The surface that this nanobody covers is a set of beta strands and adjoining loops, with nonpolar, polar and charged side chains lying close together. It belongs to the target, an LtfC/p132/Gp6 beta-sandwich domain-containing protein. All structures and binding outcomes here are computed predictions, and none comes from an experiment.

Target sequence: MTQTIGHQPALQVLRLLDGQDLLHVFKVVGDPIPEGSVVALQILNRDRTFTYGIWPVTDEPEGWTLHIDAADHANIPHGAWFRLSVTYPNEGRFHWIAGPVERNRR

Starting nanobody: QLQLVESGGGLVQAGGSLRLSCTASGSGYSMGWFRQGPGKEREFVAYINSKGTGTYYADSVKGRFTISRDNAKNTLYLQMNSLKSEDTAVYYCAAFVRRGGRSTMVWGKGTRVTVSS

In silico complex, binder last:
């Protein structure tokens, strides 16, 4: 029986639509995210050699909320890669979610 | 309307240092630095939360660049050390503005950094 050591991010797809804002609420199960943590969504090129952008995920009454204006994601291509990261105050960084960006065509 | 004004760009030799500043007309925003090199798309450089307690860096600058802020002066800084020719770019200050549940990025006009070999 083989056990894996280390946390792997949950694989998800980030879908972007031309002209449409992206609004998503992440719900945290278990312990709260510590004060002073940076929660952000990062979008990179396919080879992960540079970052197109980073957006804060903010603590709101309905949950940890990501909002990306349509104009701010307009230039992100299909096949990019995203990571949802939590950087703790002790400088530990973990990618909770990651995966490909899909941009729907008409 | 939030305004962002960058300063501190210039010509610097490789291995040198430069500090960029961005003065905001208001307070309470998470902020970041982005850059656009010749013939390249704009890329993320560094991010700091509104309190200044959390930071995030692109891998290409980690260990060389330091983002900081002085909230009393509504000013964002980027300390750039050990500069390389690859750091040549127009550097943009950005703020993340929330209004009515909507998040929008506001951009400065940029400041040019040229790193000579």
């Amino acid at each position: 029986m083989t056990q894996t050591i280390g946390h792997q991010p949950a694989l998800q797809v980030l879908r972007l639509l031309d002209g449409q804002d992206l609004l998503h609420v992440f719900k945290v199960v278990g312990d709260p995210i510590p004060e002073g943590s940076v929660v952000a969504l990062q979008i990179l090129n396919r080879d992960r050699t540079f970052t197109y952008g980073i957006w804060p995920v903010t603590d709101e009454p309905e949950g940890w909320t990501l909002h990306i204006d349509a104009a701010d994601h307009a230039n992100i291509p299909h096949g990019a890669w995203f990571r949802l990261s939590v950087t703790y105050p002790n400088e530990g960084r973990f990618h909770w979610i990651a995966g490909p960006v899909e941009r729907n065509r008409r | 309307q939030l305004q962002l004004v960058e300063s501190g760009g210039g010509l610097v030799q490789a291995g040198g240092s430069l500090r960029l500043s961005c003065t905001a007309s208001g307070s309470g925003y998470s902020m970041g630095w982005f850059r656009q090199g010749p013939g390249k798309e704009r890329e993320f450089v560094a991010y700091i939360n509104s309190k200044g307690t959390g930071t995030y860096y692109a891998d290409s600058v980690k260990g060389r660049f330091t983002i900081s802020r002085d909230n009393a002066k509504n000013t964002l800084y980027l300390q750039m050390n050990s500069l390389k020719s690859e750091d040549t770019a127009v550097y943009y200050c950005a703020a993340f503005v929330r209004r009515g549940g909507r998040s929008t990025m506001v951009w400065g006009k940029g400041t040019r950094v040229t790193v000579s070999s």

Residues are numbered sequentially along each chain, without an antibody numbering scheme. Each design changes the running best, initially the starting nanobody, and is compared with it.

## Design 1: positions 47 and 54

With Y to R at position 47 and G to E at position 54, the design ranks worse. Both changes add charge in or beside the binder's CDR2 loop. Neither version can be placed reliably on the target, so contacts offer no explanation.

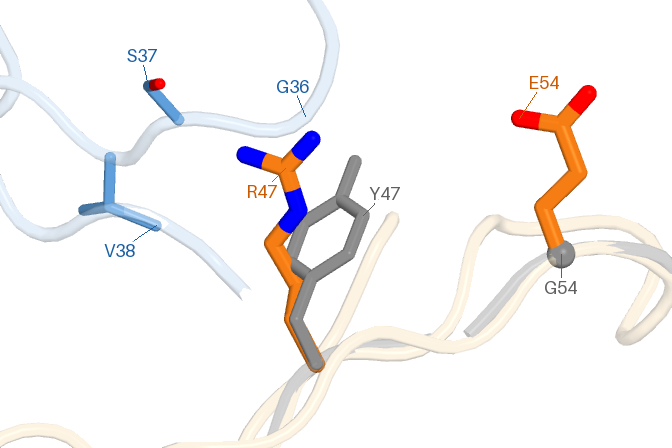
Y to R at position 47 and G to E at position 54, with the old binder overlaid on the new pose, old side chains gray, new ones orange and target G36, S37 and V38 blue. The close-ups each come from a single predicted structure, whose polar contacts are dashed; the text counts only contacts that most of the models share.

## Design 2: positions 102 and 104

Pairing R to H at position 102 with T to Y at position 104 underperforms in silico. CDR3 gives up a positive charge and gains two rings, but the binding geometry remains too uncertain to interpret.

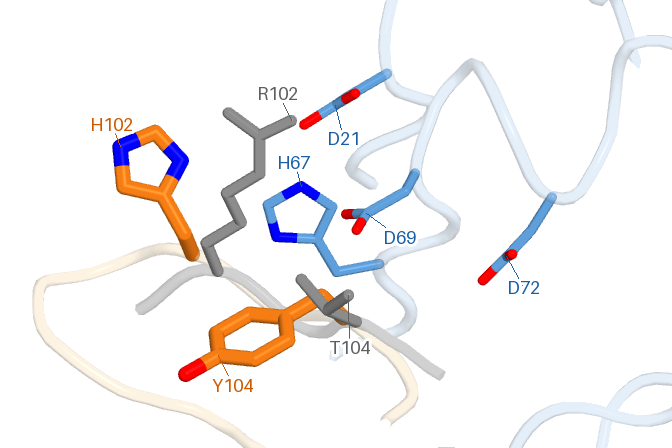
R to H at position 102 and T to Y at position 104, with target D21, H67, D69 and D72.

## Design 3: position 96

F to T at position 96 ranks worse than the start. A small polar side chain replaces an aromatic ring early in CDR3. Lost nonpolar surface may matter, though there is no dependable pose to confirm it.

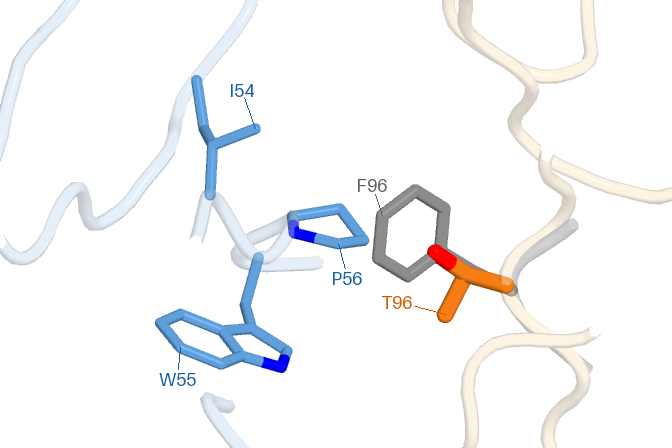
F to T at position 96, with target I54, W55 and P56.

## Design 4: position 103

S to E at position 103 underperforms in silico. Where the new CDR3 carboxylate sits against the target is uncertain, and the start remains the running best.

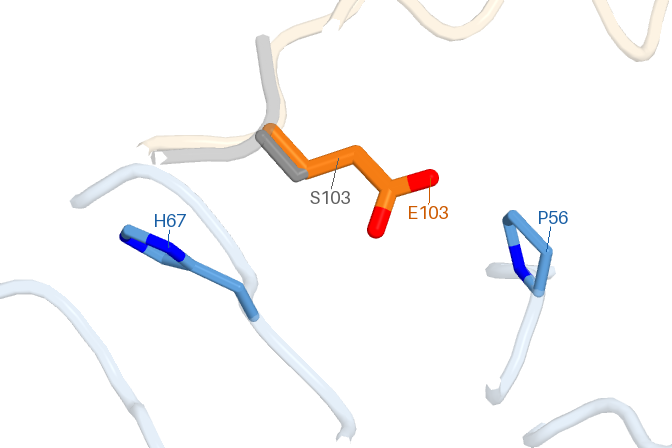
S to E at position 103, with target P56 and H67.

## Design 5: position 30

S to D at position 30 ranks far better and becomes the running best. The nanobody now takes a credible pose, yet its D30, in CDR1, only grazes target P56. So slight a contact does not explain the gain; aspartate may instead influence the shape of the loop.

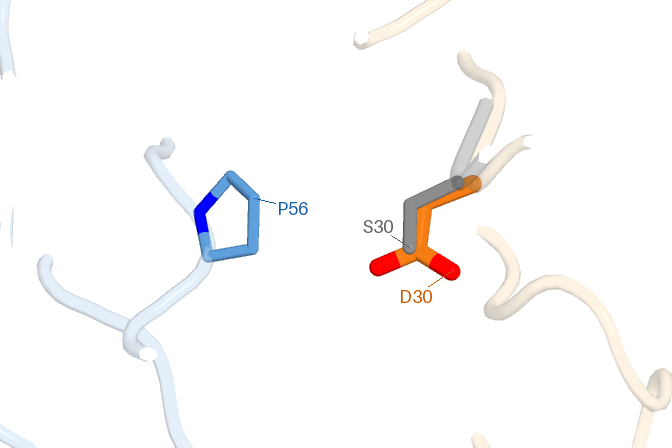
S to D at position 30, with target P56.

## Design 6: position 103

S to H at position 103 outperforms the running best in silico and is carried forward. The serine had a backbone hydrogen bond to target H67, whereas histidine rests against target P56 and T58.

Elsewhere, binder D59 and R98 gain salt bridges to target R83 and E60 respectively. Binder R102 meets target H67, while binder F96 leaves target W55. The imidazole ring may help seat CDR3 in a way that brings opposite charges together.

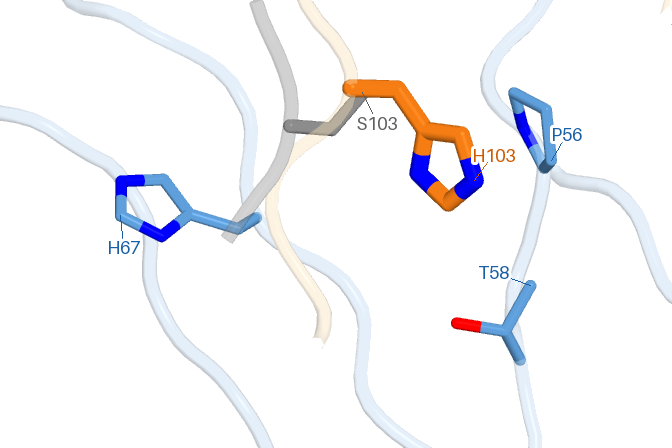
S to H at position 103, with target P56, T58 and H67.

## Design 7: position 98

R to K at position 98 ranks about the same and is not kept. Either side chain lies against target T58 and pairs with target E60, suggesting that both cations serve. The bridge from binder D59 to target R83 disappears without evident cost.

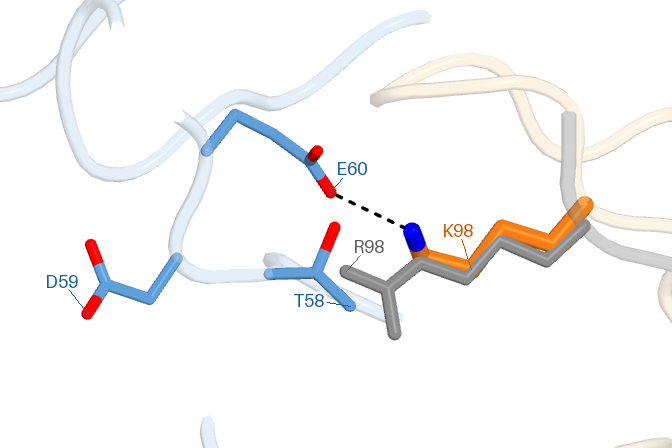
R to K at position 98, with target T58, D59 and E60.

## Design 8: position 49

With N to R at position 49, the design ranks far worse. Arginine retains this CDR2 position's contact with target V38 and adds a hydrogen bond to the backbone of target S37. However, binder Y56 loses its contacts with target V38 and A40, including a backbone hydrogen bond, and engages target Q42. The long arginine may disturb its neighbours' fit.

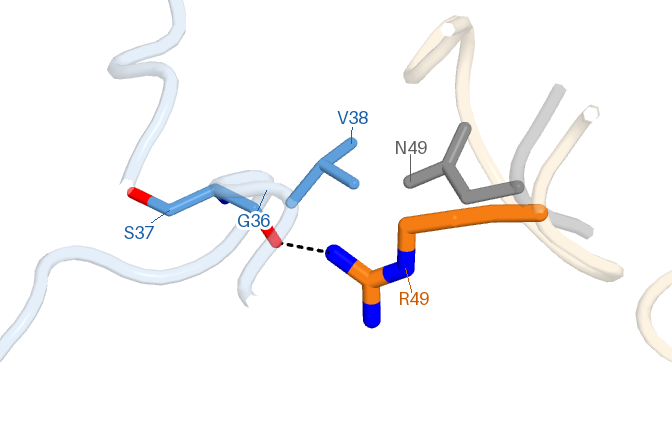
N to R at position 49, with target G36, S37 and V38.

## Design 9: positions 30 and 96

D to K at position 30, together with F to Y at position 96, greatly underperforms in silico. Lysine touches target P56 more fully than aspartate does. Tyrosine keeps the phenylalanine's contact with P56, reaches target I54 and W55, and hydrogen-bonds to the I54 backbone.

Meanwhile, binder Y56 loses its bonds to the backbones of target V38 and S85. That shift or the charge reversal could be responsible, but the changes cannot be separated.

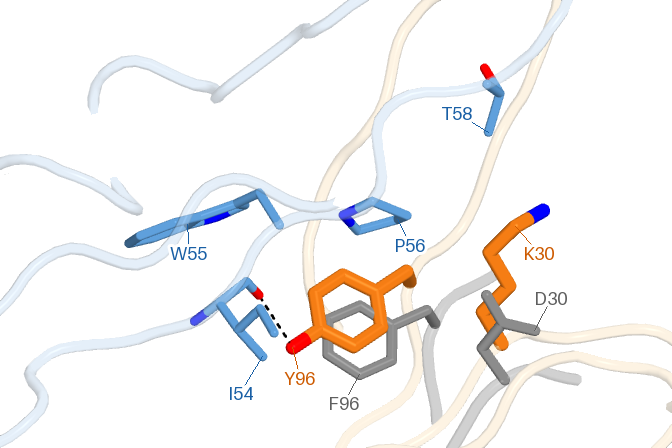
D to K at position 30 and F to Y at position 96, with target I54, W55, P56 and T58.

## Design 10: positions 47 and 101

Combining Y to L at position 47 with G to Q at position 101 ranks far worse. In the running best, the tyrosine covers target I54 and P56, and the glycine skims target T58, E60, T65 and H67. The variant has no reliable pose. Losing the ring, crowding the CDR3 turn, or both could account for this.

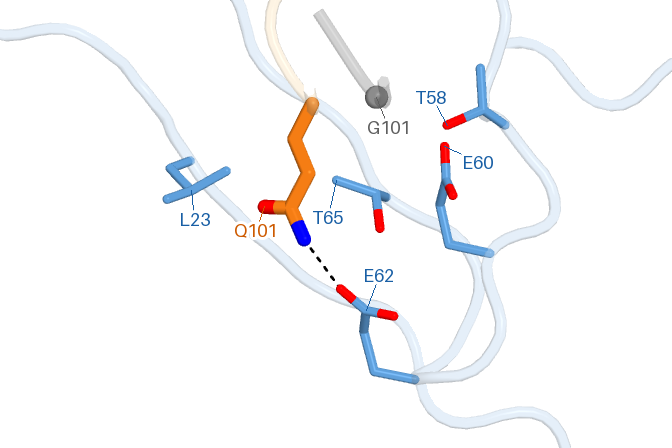
G to Q at position 101, with target L23, T58, E60, E62 and T65.

## Design 11: positions 96 and 103

F to W at position 96 plus H to Y at position 103 underperforms in silico by a wide margin. Both positions still touch target P56. Tryptophan adds target I54, tyrosine exchanges target T58 for W55, and the backbone of binder G101 bonds to target E60. These contacts leave the drop unexplained, though two larger rings may crowd one small patch.

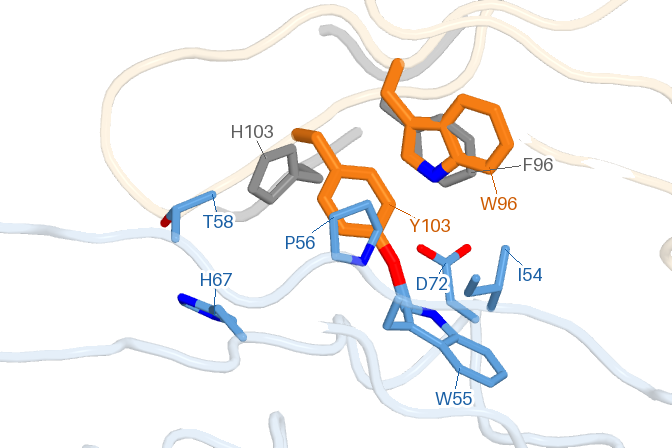
F to W at position 96 and H to Y at position 103, with target I54, W55, P56 and T58.

## Design 12: position 102

R to Y at position 102 leaves the ranking essentially level, and arginine stays. Tyrosine keeps the contact with target H67 but trades a salt bridge to target D69 for packing against target L23. The backbone of binder H103 also bonds to target H67. These gains plausibly offset the lost ion pair.

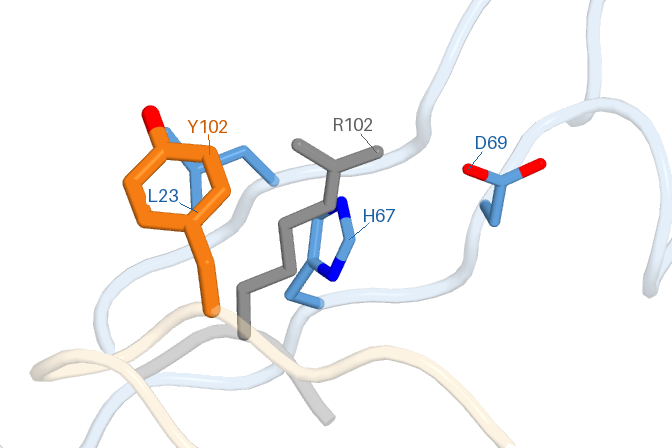
R to Y at position 102, with target L23, H67 and D69.

## Design 13: position 100

G to K at position 100 ranks worse. Glycine lightly touches target T58 and E60; lysine only brushes E60, forming no salt bridge. Although CDR3 gains backbone hydrogen bonds, binder D59 and R102 lose their bridges to target R83 and D69. The turn may rely on glycine's flexibility.

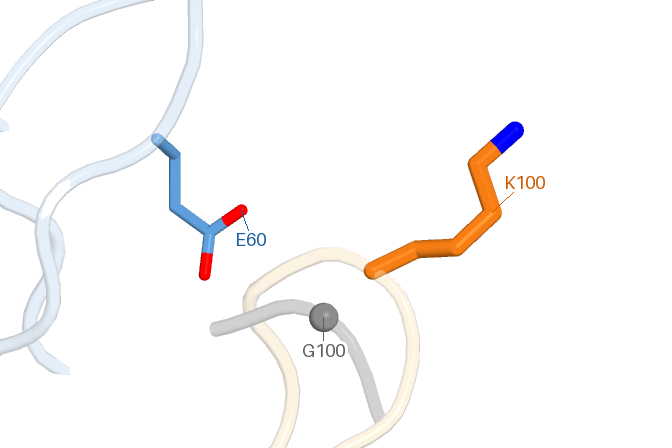
G to K at position 100, with target E60.

## Design 14: positions 98 and 103

A design carrying R to K at position 98 and H to R at position 103 ranks far worse. Lysine keeps the bridge to target E60 but leaves target T58. Where histidine lay against target P56 and T58, arginine bonds to the P56 backbone and leans on target H67. Binder Y56 again loses its bonds to the backbones of target V38 and S85. Because the lysine alone is neutral in design 7, suspicion falls on position 103 or the combination.

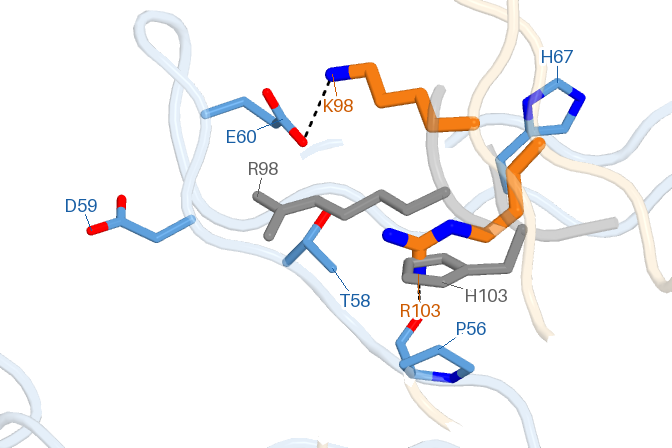
R to K at position 98 and H to R at position 103, with target P56, T58, E60 and H67.

## Design 15: positions 56 and 98

Y to M at position 56 with R to H at position 98 outperforms the running best in silico, and both changes are kept. The tyrosine, at the end of CDR2, hydrogen-bonded to target V38, S85 and T87 and lay against target V38, A40, I54, S85 and R93. Methionine gives up those bonds and R93, retains the other packing, and adds target V39 and V86. A flexible, nonpolar side chain may suit this largely hydrophobic patch.

Histidine settles on target P56, relinquishing arginine's contacts with target T58 and E60, while binder H103 leaves target P56 and T58. Binder F44, Y47 and N49 gain contacts with target Q42, V38 and G36 respectively. Neither change can be credited alone.

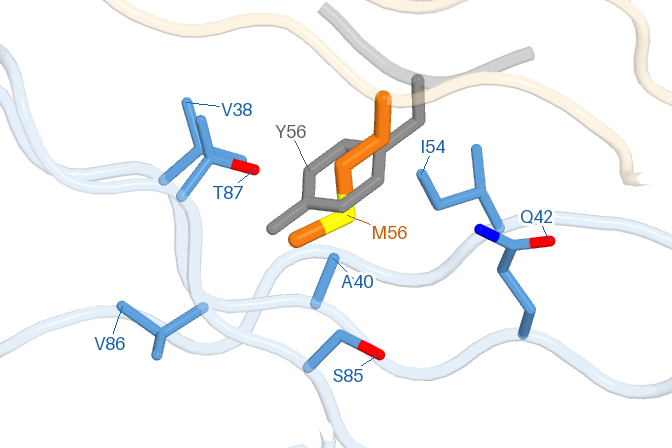
Y to M at position 56, with target V38, A40, I54, S85, V86 and T87.

## Design 16: position 55

T to A at position 55 roughly ties with the running best and is not adopted. Both residues bond to target T87 through their own backbone, which probably explains why trimming this CDR2 side chain matters little.

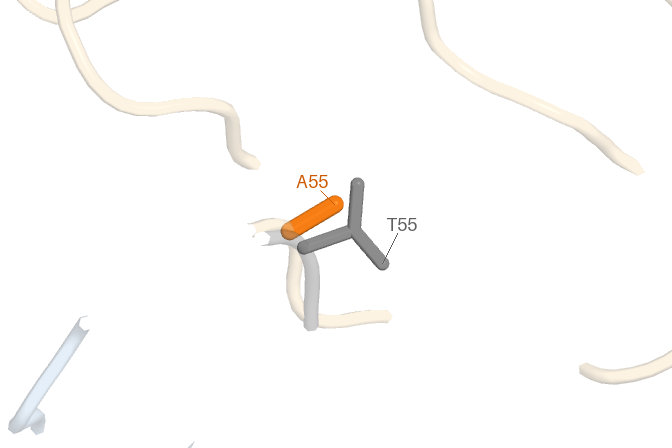
T to A at position 55, with no target residue near enough to be drawn.

## What the target favors

Design 15 is the overall best and ranks far better than the start. It carries D30, M56, H98 and H103, and its interface is predicted with confidence.

Final nanobody: QLQLVESGGGLVQAGGSLRLSCTASGSGYDMGWFRQGPGKEREFVAYINSKGTGTMYADSVKGRFTISRDNAKNTLYLQMNSLKSEDTAVYYCAAFVHRGGRHTMVWGKGTRVTVSS

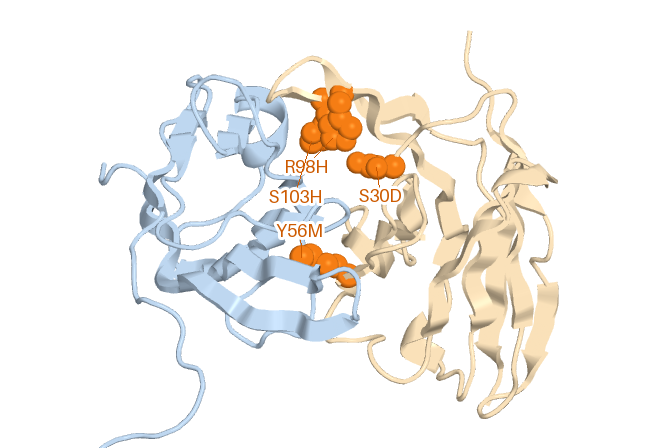
The whole final complex, with the target pale blue, the binder pale orange and side chains that differ from the start as orange spheres.

The predictions favor nonpolar cover for target V38, A40, I54, W55 and P56. The binder supplies it through methionine at 56, aromatic rings at 44, 47 and 96, and compact histidines at 98 and 103, although M56 and H98 are supported only as a pair. Aspartate at 30 brings the largest predicted gain, for reasons its contacts do not reveal.

Around this core, the models favor complementary polar groups: binder D59 opposite target R83, and binder R102 opposite target D21 and D69, though tyrosine does about as well at 102. Binder N49 bonds to the backbone of target G36, while binder position 55 and the glycines at 100 and 101 contribute through their own backbones.

The rankings argue against arginine at 49, lysine at 100 and, with less structural support, threonine at 96 and glutamate at 103. They also disfavor the paired changes that enlarge 96, 101 or 103. Several such designs gain local contacts while losing others elsewhere, so a change is best judged across the whole predicted interface.